Scientist: The target is an HTH merR-type domain-containing protein from Alphaproteobacteria.

Target sequence: MQVVGSADARAIAGLSHNRLREWTGRRGLVEPDIPASGKGTQARFSWRTLLMLRLAKSLQDDLGVELFAHKQNLRSIQKALQGETVRALWDKAAVLSLTHGASLVQETDLMALSQHATIVIALQPHLREIVTDLGAAEPTMQLPLFPVSSIR

Starting minibinder: NPLVDSYEGAPEEDKELLRRFLADFPDLERRALAAMRRGDKAEARRVHLEAGAKFKADADRLTATGAAVFGKIDPDLADRIDFLLMWVLMAAEQ

Predicted structure:
Amino acid sequence: MQVVGSADARAIAGLSHNRLREWTGRRGLVEPDIPASGKGTQARFSWRTLLMLRLAKSLQDDLGVELFAHKQNLRSIQKALQGETVRALWDKAAVLSLTHGASLVQETDLMALSQHATIVIALQPHLREIVTDLGAAEPTMQLPLFPVSSIR
Amino acid sequence: NPLVDSYEGAPEEDKELLRRFLADFPDLERRALAAMRRGDKAEARRVHLEAGAKFKADADRLTATGAAVFGKIDPDLADRIDFLLMWVLMAAEQ
Repeated sequence: MQVVGSADARAIAGLSHNRLREWTGRRGLVEPDIPASGKGTQARFSWRTLLMLRLAKSLQDDLGVELFAHKQNLRSIQKALQGETVRALWDKAAVLSLTHGASLVQETDLMALSQHATIVIALQPHLREIVTDLGAAEPTMQLPLFPVSSIR
Repeated sequence: NPLVDSYEGAPEEDKELLRRFLADFPDLERRALAAMRRGDKAEARRVHLEAGAKFKADADRLTATGAAVFGKIDPDLADRIDFLLMWVLMAAEQ
């Protein structure tokens, strides 16, 4: 499993040191894949966990959501991401409700979910940034094909 | 690839597709990287379009088969196949 350290996770998720530490530590909103285990170690983050950090940032910064109110929803989404591929998630959204839980839903099914107030976050913009940034940072294989944005 | 050959949980048609990807993609990646390093954007774009022509239609099957064959034994390779195919799809959008 490819993982990155805290500095790369902050850069990819757009988080300050304090917010990453708060969300992955005291508040336990997003669990790192490998927790820090003492002096000389740092938490490590998979692409799935980086997606969780980006979703949490969007909830707080773009939608004004109190993240602790959604702690269980964030845990449910993180659990649902296990075993998923980027391709399988490409056309899905995260759907969150304080009273009806959270899930990953095909974008084509979103119209059927308008029965109650629901937060919807499309995954593809976040997945694009994660794939681009991790592909550029991969040290163990030939460099991947360059990001689409650099072709233009 | 002995892991692909020994895996019995996927159709042979899908395993053959994965074999072609693993055989062909390193050359495409090498050529694109070389073009990028010398600033040859036109050649880099041609290589990305070639990769799209070969693999875009089969990206779902390739990703699923890669996850099935490698997901437990070599999860880093399974993720790499997934990421490479997503790069192919993203490039083909242009």

Colleague: All structures and binding effects here are a model's predictions, presumably reasonable but not measured.

Scientist: What does R80Q/D82I do in the binder's fifth helix?

Colleague: Predicted binding is weaker, so the starting design remains the reference. Gln80 loses arginine's contact with target Met141. Ile82 still touches target Thr85 but cannot make aspartate's hydrogen bonds to the backbone of target Val86 and Arg87. Either loss could matter.

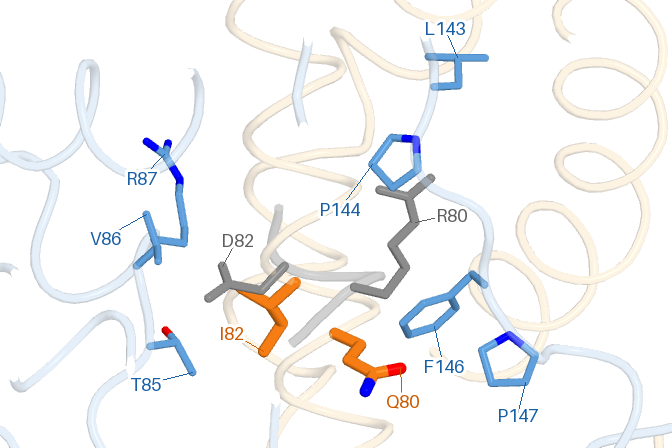
R80Q/D82I near target Thr85, Val86 and Arg87, with old side chains gray, new ones orange and target residues blue. The close-ups each come from a single predicted structure, whose polar contacts are dashed; the text goes by what most predictions agree on, which may be fewer bonds.

Scientist: And F83L/M86Q, along the same helix?

Colleague: Predicted affinity increases, making this the reference. Phe83 lay against target Trp47, Val86, Val131 and Leu134; the smaller leucine keeps only Trp47. Gln86 retains methionine's packing against target Val86 and Trp90, reaches Val131, and hydrogen-bonds to target Arg87. That bond may help, but neither substitution can be credited alone.

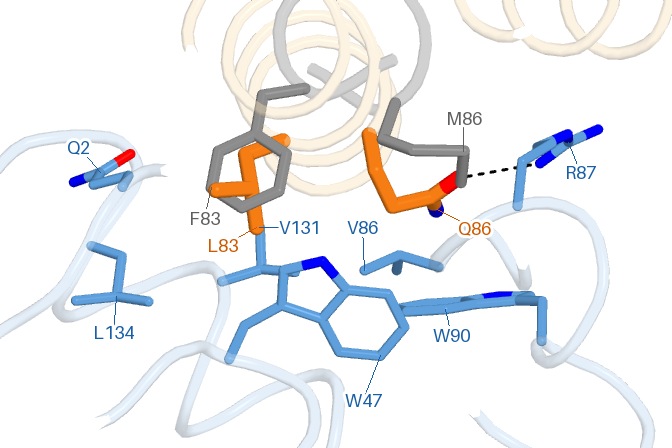
F83L/M86Q with target Trp47, Val86, Arg87, Trp90, Val131 and Leu134.

Scientist: What about reversing a charge with R80D?

Colleague: It is predicted to destabilize the complex. In the reference, Arg80 hydrogen-bonds to the backbone of target Leu134. The short aspartate cannot donate that bond and only grazes target Met1, Gln2 and Pro144, suggesting that reach or positive charge matters.

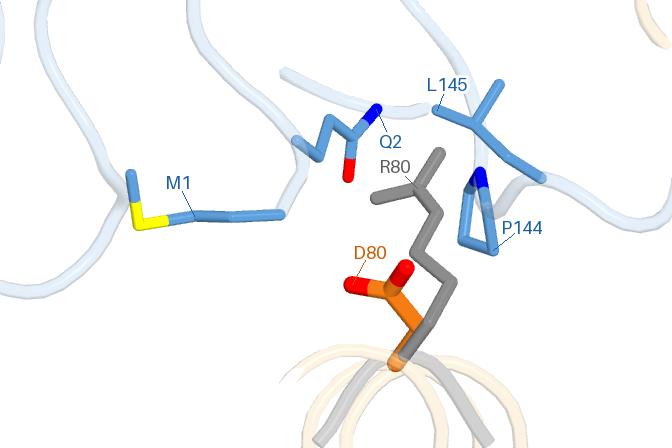
R80D near target Met1, Gln2 and Pro144, with the old binder overlaid on the new pose.

Scientist: How does W87R fare, also in helix five?

Colleague: Predicted binding is stronger, and this becomes the reference. Tryptophan rested on target Val131, Gly135 and Ala136; arginine keeps Val131 and hydrogen-bonds to its backbone. The binder also shifts, bringing its second helix in: Met36 meets target Gly135, and Arg37 bonds to the backbone of target Pro139. Replacing the bulky ring may allow this fit.

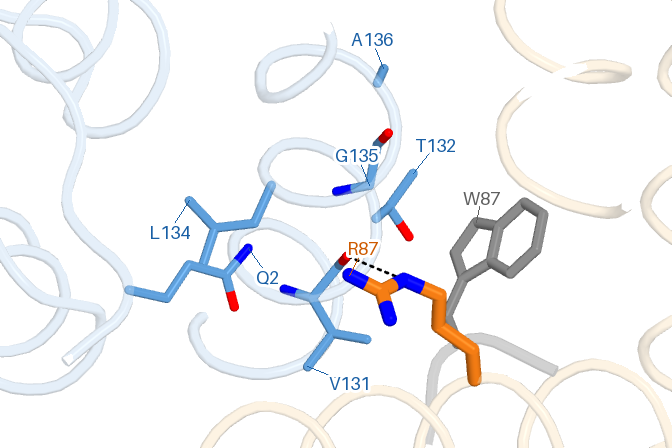
W87R beside target Val131, Gly135 and Ala136.

Scientist: What happens with A23Y/Q86H?

Colleague: Predicted affinity decreases sharply. Tyr23, in helix two, reaches target Pro144 where alanine had no steady partner. His86 keeps glutamine's neighbors and adds target Arg87. However, binder Met36 and Arg37 lose their contacts with target Gly135 and Pro139, which may outweigh those gains.

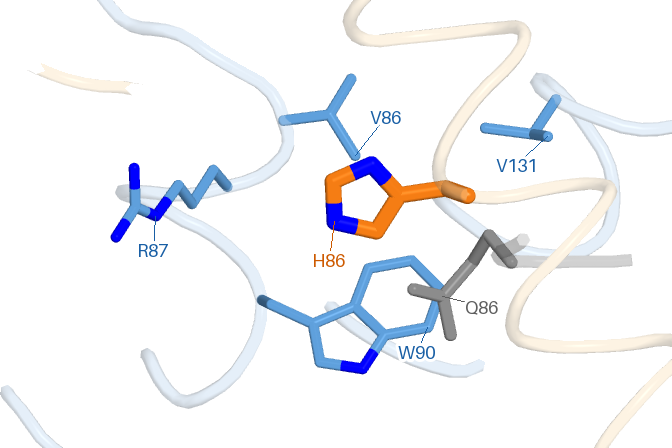
Q86H among target Val86, Arg87, Trp90 and Val131.

Scientist: And A23I alone?

Colleague: Predicted binding is much weaker. Neither alanine nor isoleucine steadily touches the target, yet the same Met36 and Arg37 contacts disappear. Perhaps a larger residue at 23 disturbs how the binder's second helix sits.

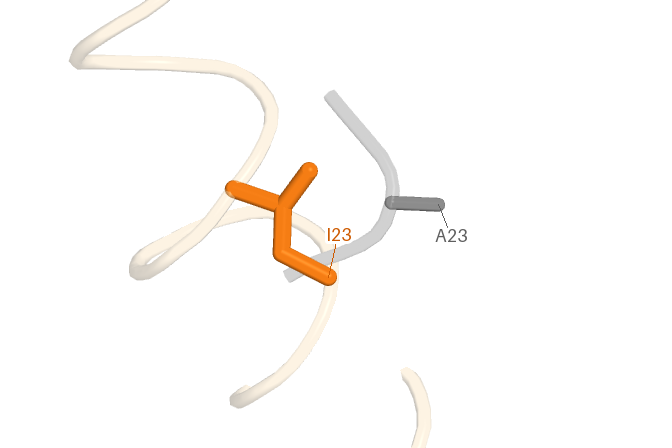
A23I, with the old binder overlaid on the new pose and no target residue close enough to draw.

Scientist: What does R87Y do in the binder?

Colleague: Predicted affinity is essentially unchanged, so the reference keeps arginine. Tyrosine gives up the bond to target Val131 but lies across Val131, Thr132 and Gly135. Broader packing may offset that loss and the lost second-helix contacts.

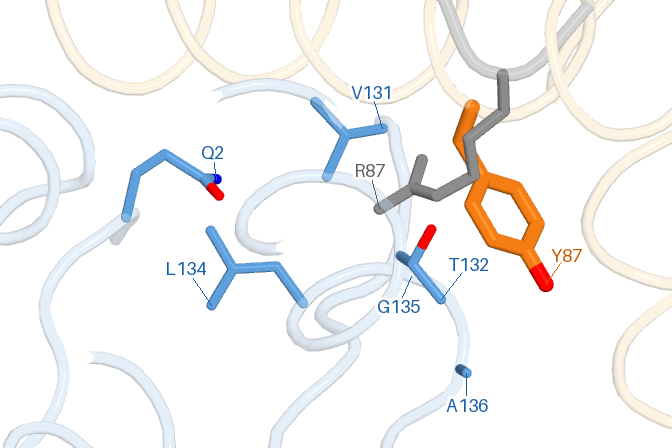
R87Y against target Val131, Thr132 and Gly135.

Scientist: And R87F, without the hydroxyl?

Colleague: Again, predicted binding is about the same, and arginine stays. Phenylalanine covers the same three target residues as tyrosine, so neither the hydroxyl nor arginine's hydrogen bond seems essential.

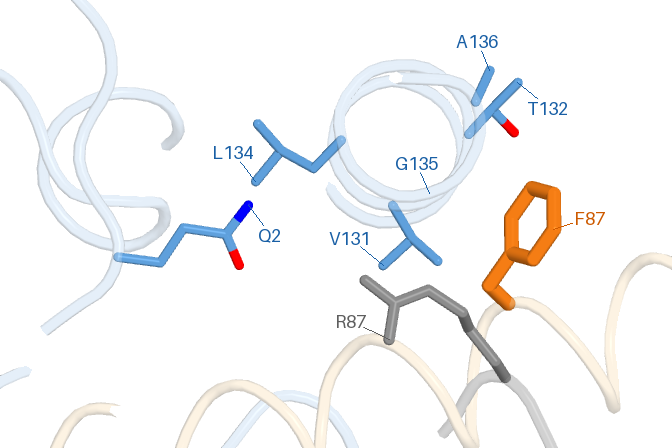
R87F against target Val131, Thr132 and Gly135.

Scientist: What about D58H, in a binder loop?

Colleague: Predicted affinity increases greatly, giving a new reference. Neither residue steadily contacts the target, so local contacts don't explain it. The pose shifts, though: binder Leu33 meets target Gly135, Met36 meets Thr132, and Arg37 trades its Pro139 bond for packing against Ala136. Binder Asp76 leaves target Met1. The benefit may come indirectly from this reseating.

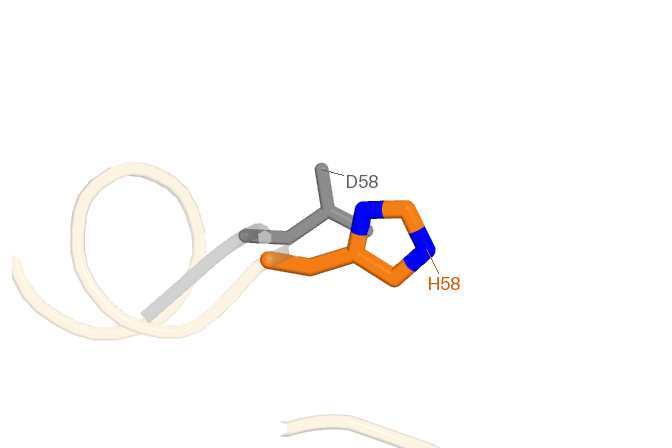
D58H, with no target residue close enough to draw.

Scientist: How does L89I compare, back in helix five?

Colleague: It is predicted to destabilize the complex substantially. Both side chains touch target Arg87, but binder Leu33 and Met36 come away from target Gly135, and Met36 from Thr132. Isoleucine branches nearer the backbone and suits helices less well, which might alter the fit.

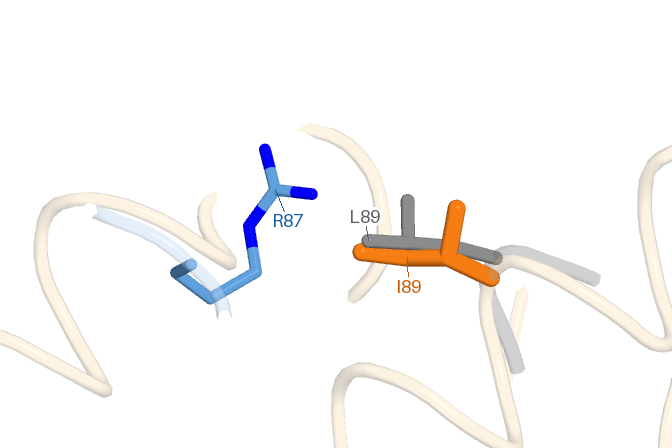
L89I beside target Arg87, with the old binder overlaid on the new pose.

Scientist: And K56G/D76E?

Colleague: Predicted binding is weaker. Loop position 56 has no steady target contact either way, and Glu76 touches target Gln2 as aspartate did. Binder Arg87 loses its bond to target Val131, but the contacts don't reveal which substitution is responsible.

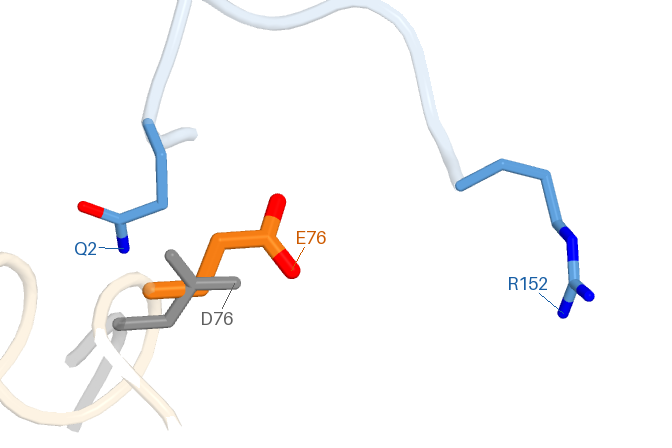
D76E near target Gln2 and Arg152.

Scientist: What comes of A67Q/R80S?

Colleague: A large decrease in predicted affinity. Gln67, in helix four, rests against target Thr85, which alanine only brushed. The short Ser80 loses arginine's contact, now with target Gln2, and binder Leu33 and Met36 lose their hold around target Gly135. This fits a preference for Arg80, though Gln67 could contribute.

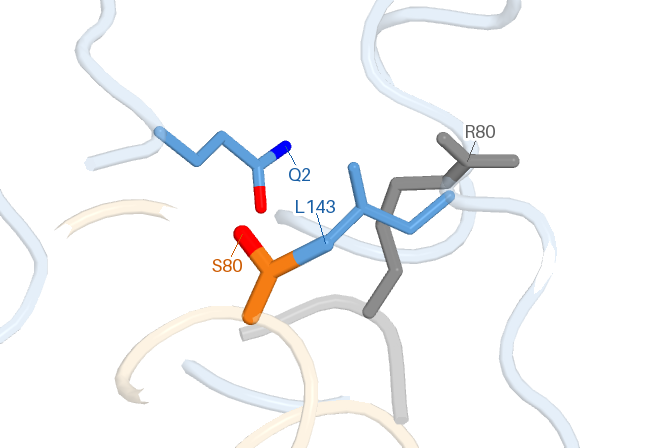
R80S near target Gln2 and Leu143, with the old binder overlaid on the new pose.

Scientist: What about R37K, which keeps the charge in helix two?

Colleague: Predicted binding is far weaker. Arginine lies against target Ala136, whereas lysine finds no steady partner, and the Leu33 and Met36 contacts around target Gly135 go too. Arginine's broad, flat tip may offer packing that charge alone cannot replace.

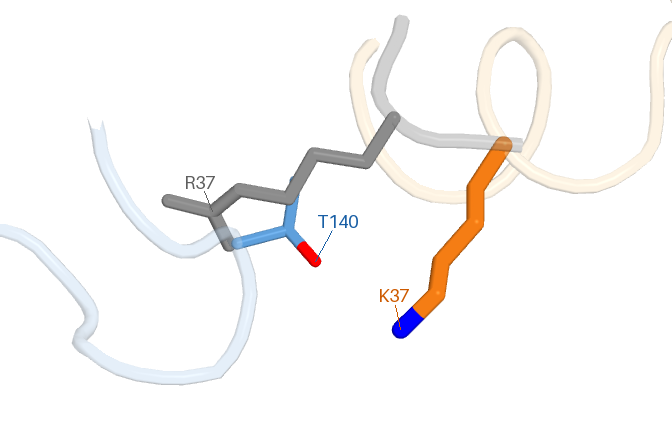
R37K near target Thr140, with the old binder overlaid on the new pose.

Scientist: And L77R/D82L in helix five?

Colleague: Predicted affinity decreases steeply, and no reliable bound arrangement emerges, so new contacts cannot be read. Leu77 had no steady target contact, while Asp82 bonded to the backbone of target Val86 and Arg87. Leucine cannot make those bonds, a plausible cause, although Arg77 might also disturb the binder.

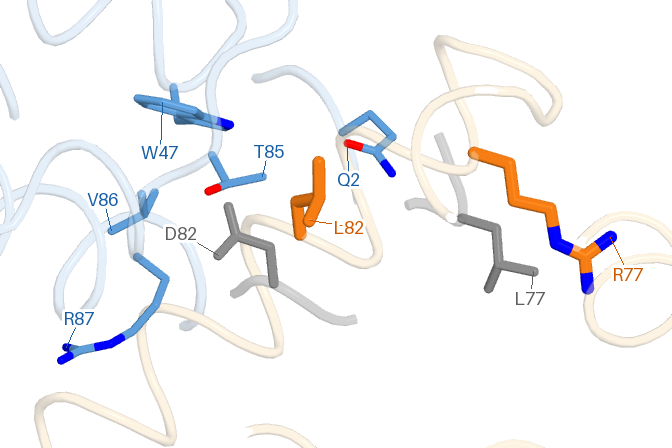
L77R/D82L overlaid on the earlier design's pose, near target Thr85, Val86 and Arg87.

Scientist: How about L77I/R87K?

Colleague: The pair is predicted to destabilize the complex markedly. Position 77 still has no steady target partner. Lys87 touches target Val131 without arginine's backbone bond, and binder Leu33, Met36 and Arg37 all lose contacts. Lysine may lack both that bond and an aromatic ring's compensating surface, but Ile77 could share the blame.

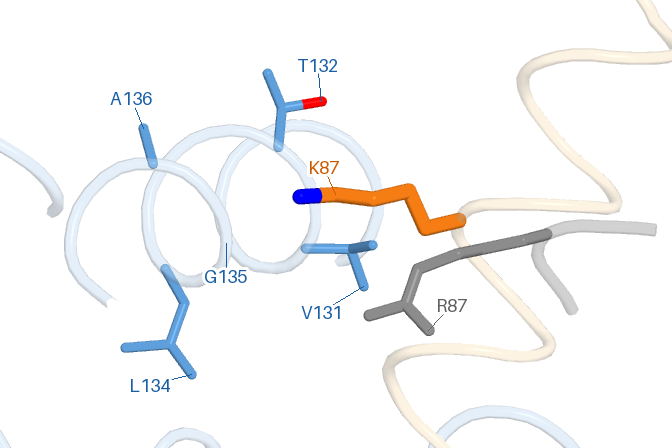
R87K beside target Val131, Thr132 and Gly135.

Scientist: Which design is best overall?

Colleague: The one carrying D58H/F83L/M86Q/W87R, with a confidently modelled interface and much stronger predicted binding than the start.

Final sequence: NPLVDSYEGAPEEDKELLRRFLADFPDLERRALAAMRRGDKAEARRVHLEAGAKFKAHADRLTATGAAVFGKIDPDLADRIDLLLQRVLMAAEQ

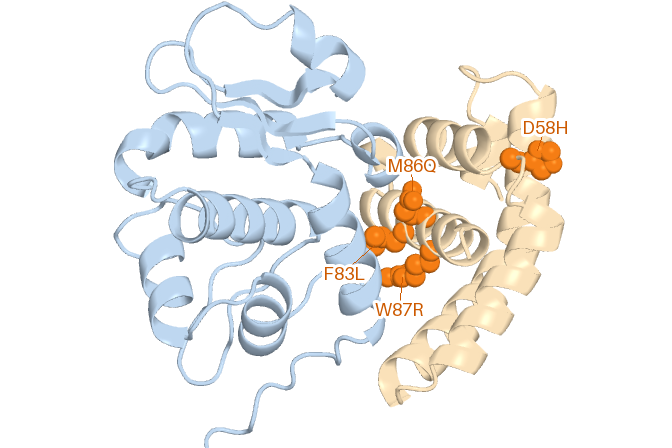
The final complex, with the target pale blue, the binder pale orange and side chains that differ from the start as orange spheres.

Scientist: So what does this target want from a binder?

Colleague: The predictions favor hydrophobic packing bordered by polar anchors. Around target Val86 and Arg87, the binder supplies Asp82 for backbone bonds, Asp60 for a salt bridge, Gln86 for a hydrogen bond, and Thr63 and Leu89 for packing. Binder Leu83 and Met90 cover target Leu134, Trp90 and Val131, while Asp79 and Glu93 pair with target Arg48 and Arg128.

Binder position 87 does comparably with arginine, tyrosine or phenylalanine, at least before D58H. The predictions also favor His58, Arg80, and a second helix with Leu33, Met36 and Arg37 against target Thr132, Gly135 and Ala136. They disfavor bulk at 23, lysine at 37, isoleucine at 89 and shorter residues at 80. Hydrophobic residues at 82 also look unfavorable, though they appear only alongside other substitutions.